Client: A histidine, with lysines and arginines for company, marks this site on a bacterial DUF1653 domain-containing protein.

The target sequence is: MENRIFHPGDIVRHFKRERLTEGEKRTNRYLYQIVGPAVHSETREPLMVYQALYGDFGLYVRPYAMFCSEVDHKKYPDVKQKYRFEKV

The starting nanobody is: EVQLVESGGRLVRTGGSLRLSCAASGSTFRISEMGWFRQAPGKEREVVALIMISGGMYWHADFVKGRFTISRDNAKNTVYLQMNSLKPEDTAVYYCAAETYNTEDDYWGQGTQVTVSS

Predicted structure:
């Protein structure tokens, strides 16, 4: 339960990091830093803001529930990680 | 949706060179990254090279460093793989792949055969 509460600055991994080779795991690929929850000012939709720690260090937002959701294991049957994003 | 079309695979001799192309079409604004993967018979598919669409950051697997170079045509959502100093162990089907910004959608081409003869 407590592992599912995200605070600004927390580092999380996307489930695709599980599929990386050993060489790629030496990089920050599929690691992100939590910026924090937000609310869409027009629709009131809850959102999560996060930043990639690799590539161009892009800033992204997703629906909060989707960010917290489980991996679709029918689509990704080889993935062992339970949640799309988990704290490192 | 996104469609990927590879081209350029053929038979070449050891030490030779080859350039693969992958053109993306459809909802290409969703693509954050493209890359090349390969699969030899009886082996698992492995990443060869990746390139971020924004900023042009790229990465190559250690087994191809110094020999292969990924690049992108700024105007056409096309990526290339320049393959130099080819070896028989580079023989494989080469697949183009693309990933969307949300990391949830993956697109694959049909593959192009590269065969390196002794």

How do the two meet?

Consultant: Numbering sequentially along each chain, that histidine is the target's His14, on a strand. The binder's CDR3 loop reaches it along with target Lys16, Arg62, Lys75 and Arg84, while CDR1 meets target Arg29 and CDR2 lies against the target's Gly55–Asp56 loop. Every structure and binding change here is a computational prediction rather than an observation.

Client: What does Thr103Tyr do in the binder's CDR3?

Consultant: It makes binding far less likely, by the model. Thr103 rests against target His14 and Tyr30, hydrogen-bonds to His14 and has a backbone hydrogen bond with Lys16. With tyrosine, no reliable binding arrangement emerges, perhaps because the ring is too bulky. The starting design remains the running best.

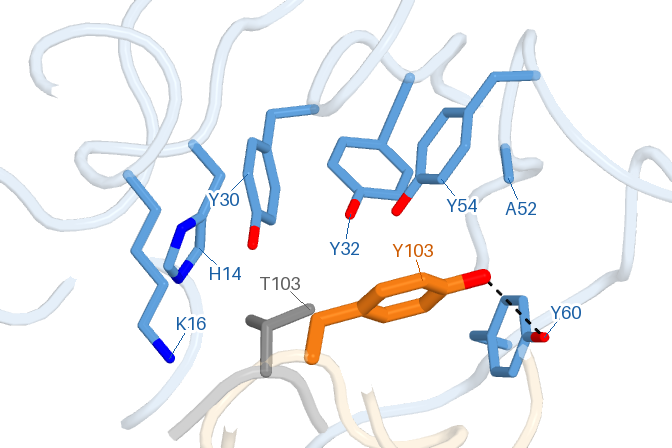
Thr103Tyr is shown with the old side chain gray, the new one orange and target residues, including His14, Lys16 and Tyr30, blue. Here and below, any dashes link polar atoms that lie close in one sampled model; the text counts only contacts that most of the models share.

Client: And Glu33Gln, in CDR1?

Consultant: By the model, this candidate is less likely to bind. Glu33 forms a salt bridge with target Arg29. Glutamine has a similar shape but no charge, which may explain why the binder's placement becomes uncertain.

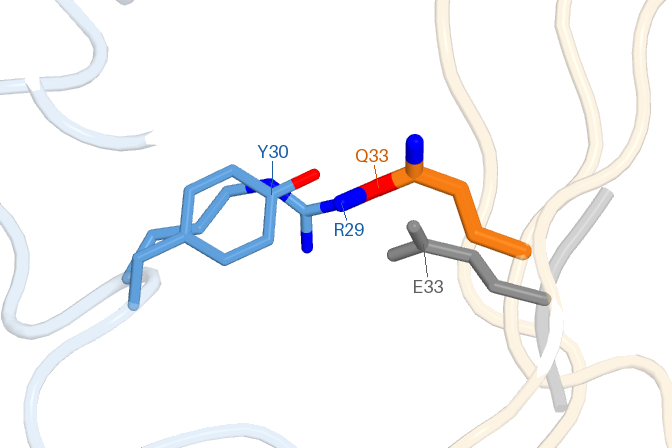
Glu33Gln appears beside target Arg29 and Tyr30.

Client: What about Glu104Gly, in CDR3?

Consultant: The predicted chance of binding falls sharply. Glu104 forms salt bridges with target Arg62 and Arg84, a hydrogen bond with His14, and backbone hydrogen bonds with Lys75 and Tyr76. Glycine removes the whole side chain, and no dependable complex is predicted.

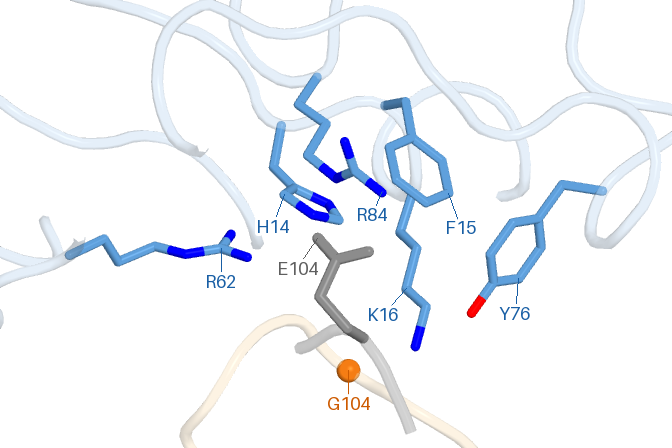
Glu104Gly is overlaid on the earlier pose, near target His14, Arg62 and Arg84.

Client: How does Met57Val fare, in CDR2?

Consultant: It is more likely to bind, by the model, and becomes the running best. Both side chains lie against target Gly55, though the shorter, less flexible valine may settle there more easily. Elsewhere, binder Glu104 trades packing against target Arg62 for packing against His14, so the benefit need not be local.

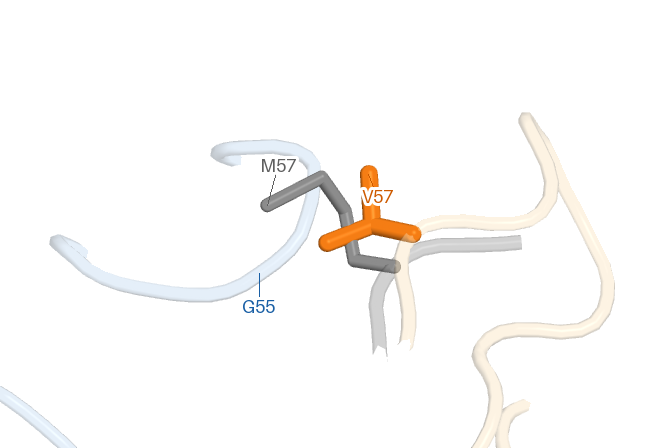
Met57Val is drawn with target Gly55.

Client: With Val57 in place, what does Glu104Met do?

Consultant: The model rates it far less likely to bind. Methionine has comparable reach, but cannot replace glutamate's salt bridges to target Arg62 and Arg84. The candidate has no clear position on the target.

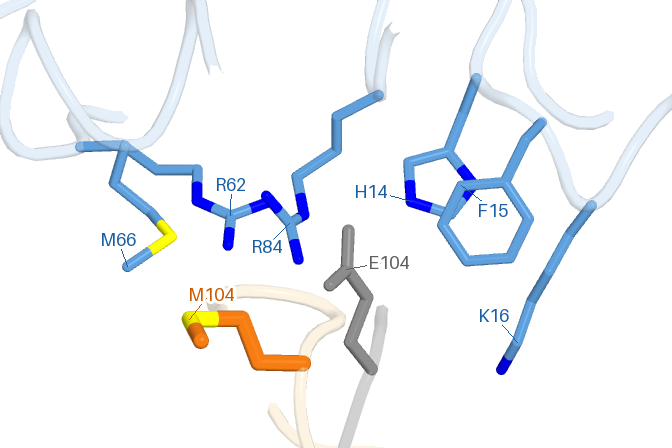
Glu104Met is superimposed on the earlier pose, beside target His14, Phe15, Arg62 and Arg84.

Client: And Met52Glu, in CDR2?

Consultant: Binding becomes much less likely in the model. Met52 sits against target Gly55, whereas the glutamate version cannot be placed reliably. A negative charge near target Asp56 is plausibly unwelcome.

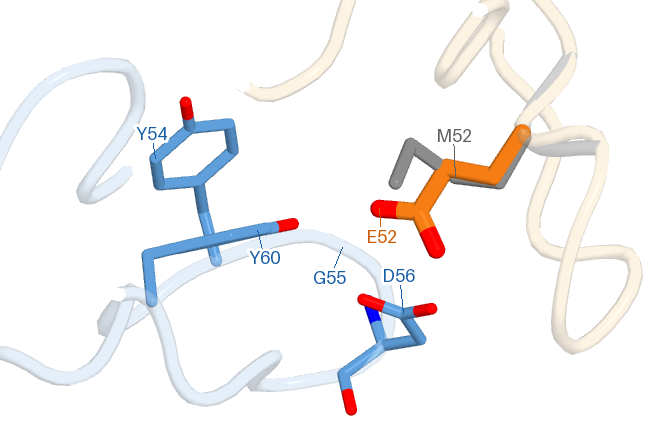
Met52Glu is laid onto the earlier pose, with target Gly55, Asp56 and Tyr60.

Client: What happens with Asp106Tyr, in CDR3?

Consultant: That candidate is far less likely to bind, by the model. Asp106 pairs with the positive charge of target Lys16. A large, neutral tyrosine cannot make that salt bridge, and the predicted complex becomes uncertain.

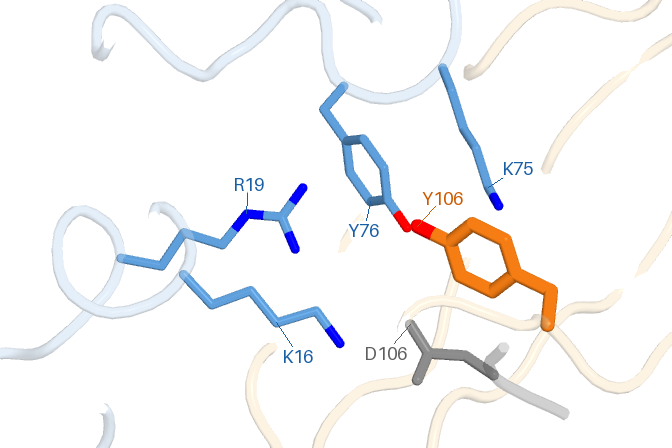
Asp106Tyr appears with target Lys16, Arg19, Lys75 and Tyr76.

Client: What about Gly55Ser, in the binder's CDR2?

Consultant: The model finds it more likely to bind. The binder's glycine has no lasting contact, while serine nestles against target Asp56 and hydrogen-bonds to it. A small hydroxyl group suits an acidic neighbour, which probably explains the gain. Ser55 joins Val57 in the running best.

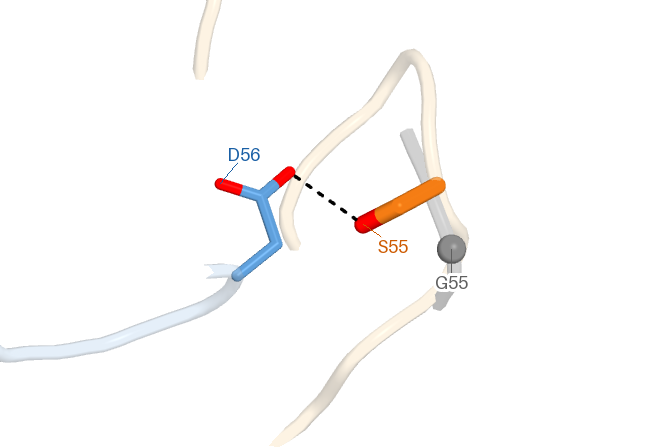
Gly55Ser is shown next to target Asp56.

Client: And Asp105Glu, in CDR3?

Consultant: By the model, binding is far less likely. Asp105 forms a salt bridge with target Lys75, but glutamate only grazes target Lys16. The binder shifts: its Ser55 loses the hydrogen bond to target Asp56, and its Glu104 loses both hydrogen bonding and packing with target His14. The charge is unchanged, so length seems to matter.

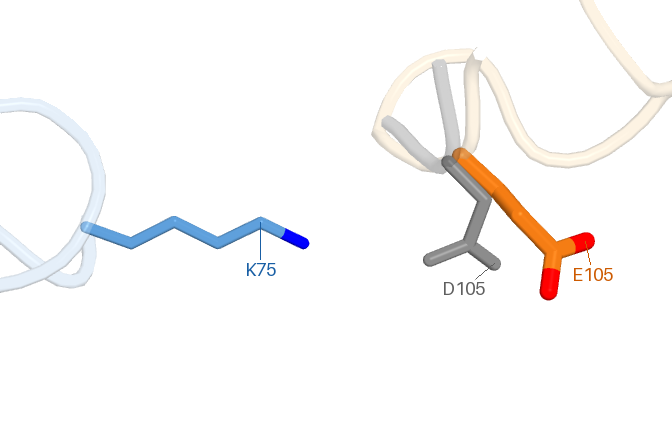
Asp105Glu is drawn with target Lys75.

Client: How do Thr103Asn and Glu104Trp fare together?

Consultant: The pair is much less likely to bind, according to the model. Thr103 packs against target His14 and Tyr30, and Glu104 bridges to target Arg62 and Arg84. Their replacements yield no trustworthy arrangement. Losing the acid is a plausible cause, but the two effects cannot be separated.

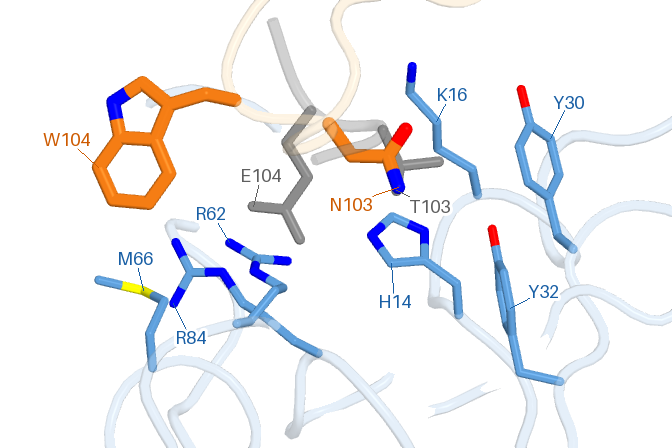
Thr103Asn and Glu104Trp are overlaid on the earlier pose, among target His14, Tyr30, Arg62 and Arg84.

Client: And Leu50Val with Ser55Asn, in CDR2?

Consultant: The modelled likelihood of binding drops steeply. Leu50 leans on target Arg29 and Ser55 hydrogen-bonds to target Asp56, while the new candidate has no settled placement. Valine may reach too little or asparagine too far, though neither is tested alone.

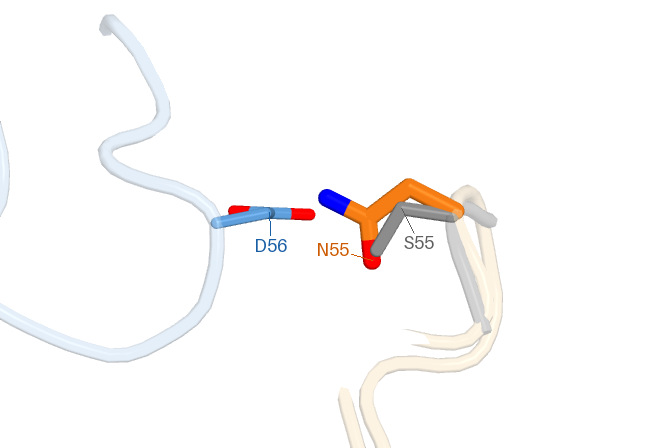
Ser55Asn is superimposed on the earlier pose, beside target Asp56.

Client: What does Met52Phe do?

Consultant: It leaves the nanobody less likely to bind, by the model. In the running best, Met52 touches target Asp56, and phenylalanine touches both that residue and target Gly55. These contacts don't explain the decline.

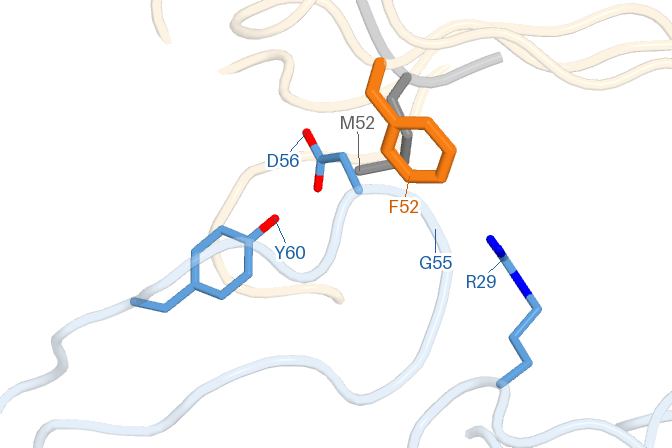
Met52Phe appears with target Arg29, Gly55, Asp56 and Tyr60.

Client: What about Ser32Asn in CDR1 with Tyr58Thr in CDR2?

Consultant: This candidate is more likely to bind, by the model, and both substitutions enter the running best. Ser32 has no stable partner, whereas the longer amide side chain of Asn32 comes with a hydrogen bond to target Tyr60. Position 58 makes no persistent contact before or after. The new bond may help, but neither substitution can take sole credit.

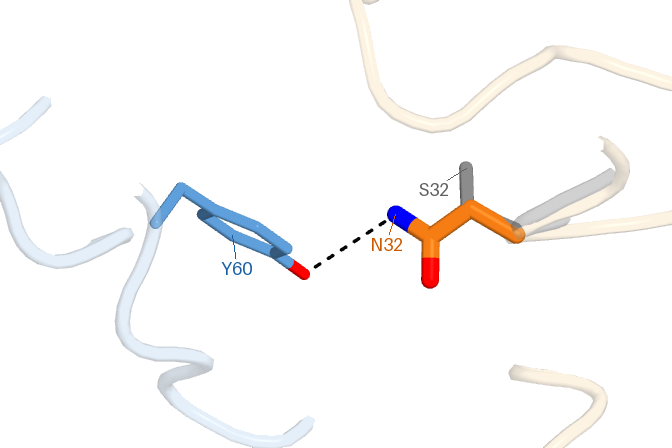
Ser32Asn is shown beside target Tyr60.

Client: And Ser54Arg, in CDR2?

Consultant: The model finds it about equally likely to bind, so the running best keeps serine. Although Ser54 hydrogen-bonds to target Asp56 in the starting design, it has no consistent contact by now, and arginine adds none.

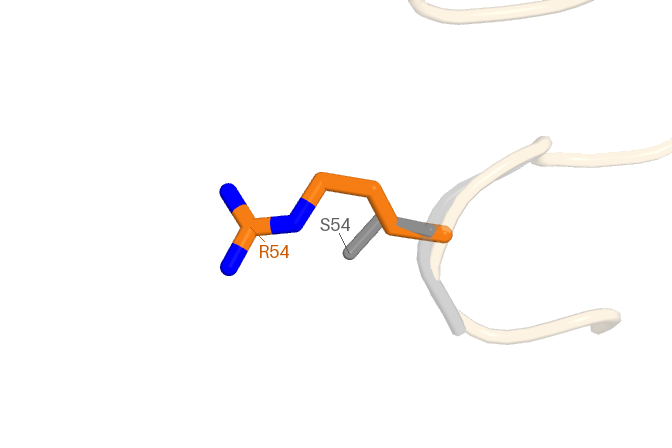
Ser54Arg is shown with no target residue near enough to draw.

Client: How about Glu99Arg with Asn102Ile, in CDR3?

Consultant: Together they make binding far less likely in the model. Glu99 forms a salt bridge with target Lys16 and a hydrogen bond with Tyr30, while Asn102 has a backbone hydrogen bond with target Arg62. No convincing complex remains. Arginine could repel Lys16, though isoleucine may also contribute.

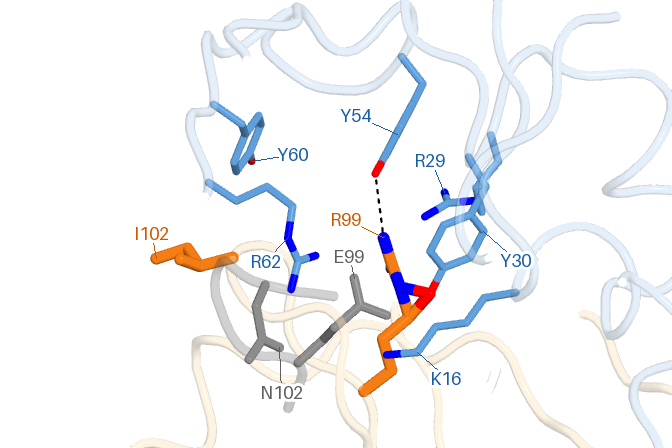
Glu99Arg and Asn102Ile appear with target Lys16, Tyr30, Tyr60 and Arg62.

Client: And Met52Phe combined with Val57Ala?

Consultant: By the model, that combination is far less likely to bind. Binder position 52 still touches target Gly55 and Asp56, position 57 still touches Asp56, and binder Glu99 even gains a salt bridge to target Arg29. The contacts leave the loss unexplained. Met52Phe alone costs less on an earlier design, hinting that alanine adds to the penalty.

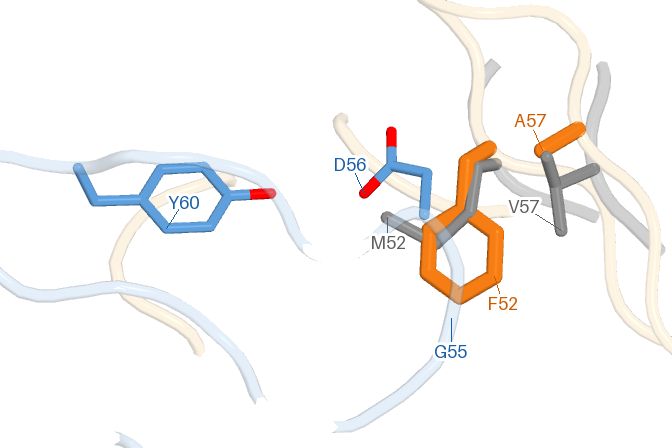
Met52Phe and Val57Ala are drawn with target Gly55, Asp56 and Tyr60.

Client: What do Glu104Val and Asp106Glu do together?

Consultant: Predicted binding becomes much less likely. Valine cannot pair with target Arg62 and Arg84 as Glu104 does, and lengthening Asp106 might disturb its salt bridge to target Lys16. The resulting placement is unreliable, and each substitution's share is unknown.

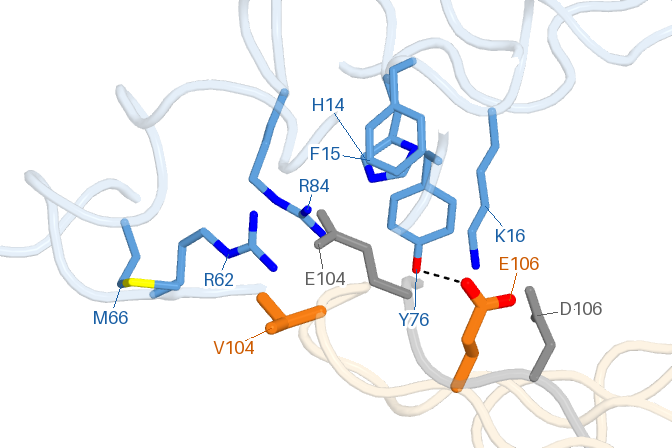
Glu104Val and Asp106Glu appear among target His14, Lys16, Arg62 and Arg84.

Client: What about Glu99Asp?

Consultant: It is less likely to bind, by the model. Aspartate keeps the salt bridge to target Lys16 and the hydrogen bond to Tyr30, but no longer packs against Tyr30. Binder Glu104 also loses packing with target His14 and Phe15. New contacts elsewhere, with target Thr21, Arg62 and Lys16, apparently don't compensate for the shorter reach.

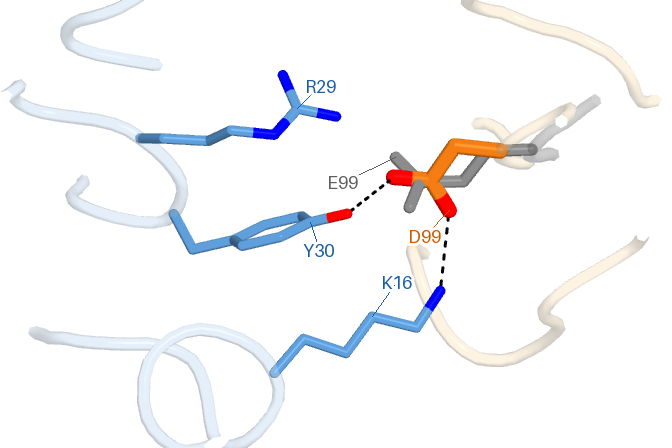
Glu99Asp is shown with target Lys16, Arg29 and Tyr30.

Client: And Glu104Leu?

Consultant: The model makes this candidate far less likely to bind. Glu104 lies against target His14 and Phe15 while pairing with Arg62 and Arg84. Leucine offers nonpolar bulk without charge and gives no dependable arrangement, suggesting that filling the space is not enough.

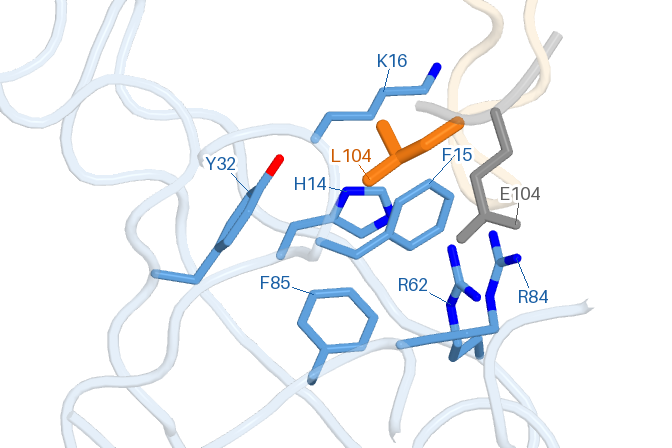
Glu104Leu is overlaid on the earlier pose, near target His14, Phe15, Arg62 and Arg84.

Client: Which design comes out best overall?

Consultant: The one carrying Ser32Asn, Gly55Ser, Met57Val and Tyr58Thr. By the model, it is far more likely to bind than the start, and its interface is predicted with confidence.

Its sequence is: EVQLVESGGRLVRTGGSLRLSCAASGSTFRINEMGWFRQAPGKEREVVALIMISSGVTWHADFVKGRFTISRDNAKNTVYLQMNSLKPEDTAVYYCAAETYNTEDDYWGQGTQVTVSS

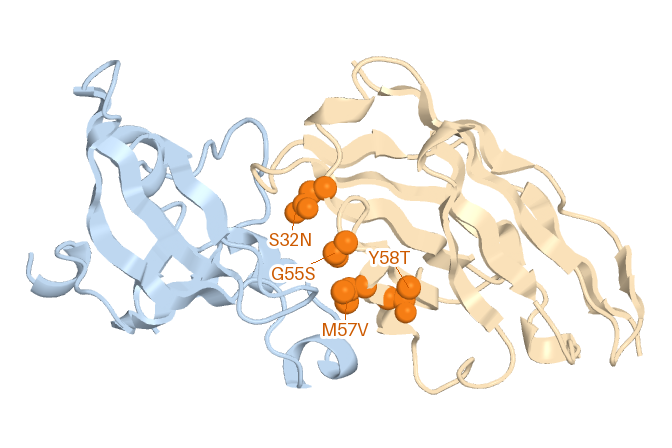
The whole final complex shows the target in pale blue, the binder in pale orange and the side chains that differ from the start as orange spheres.

Client: So what does this target want from a binder?

Consultant: The predictions favor acids of the right length facing its positive charges. Binder Glu104 meets target Arg62, Arg84 and His14, and every candidate replacing it fares far worse. Binder Glu99 and Asp106 share target Lys16, Asp105 meets target Lys75, and Glu33 meets target Arg29.

Around those acids, the predictions favor a compact Thr103 against target His14 and Tyr30, and Met52, Val57 and a small, hydrogen-bonding Ser55 along the target's Gly55–Asp56 loop. Binder Asn32, which reaches target Tyr60, is favored in combination with Thr58, while position 54 tolerates arginine.

They argue against removing those acids, lengthening Asp105, shortening Glu99, putting a bulky ring at 103, or placing glutamate or phenylalanine at 52. Even a substitution that keeps the charge can lower predicted binding when it changes the reach.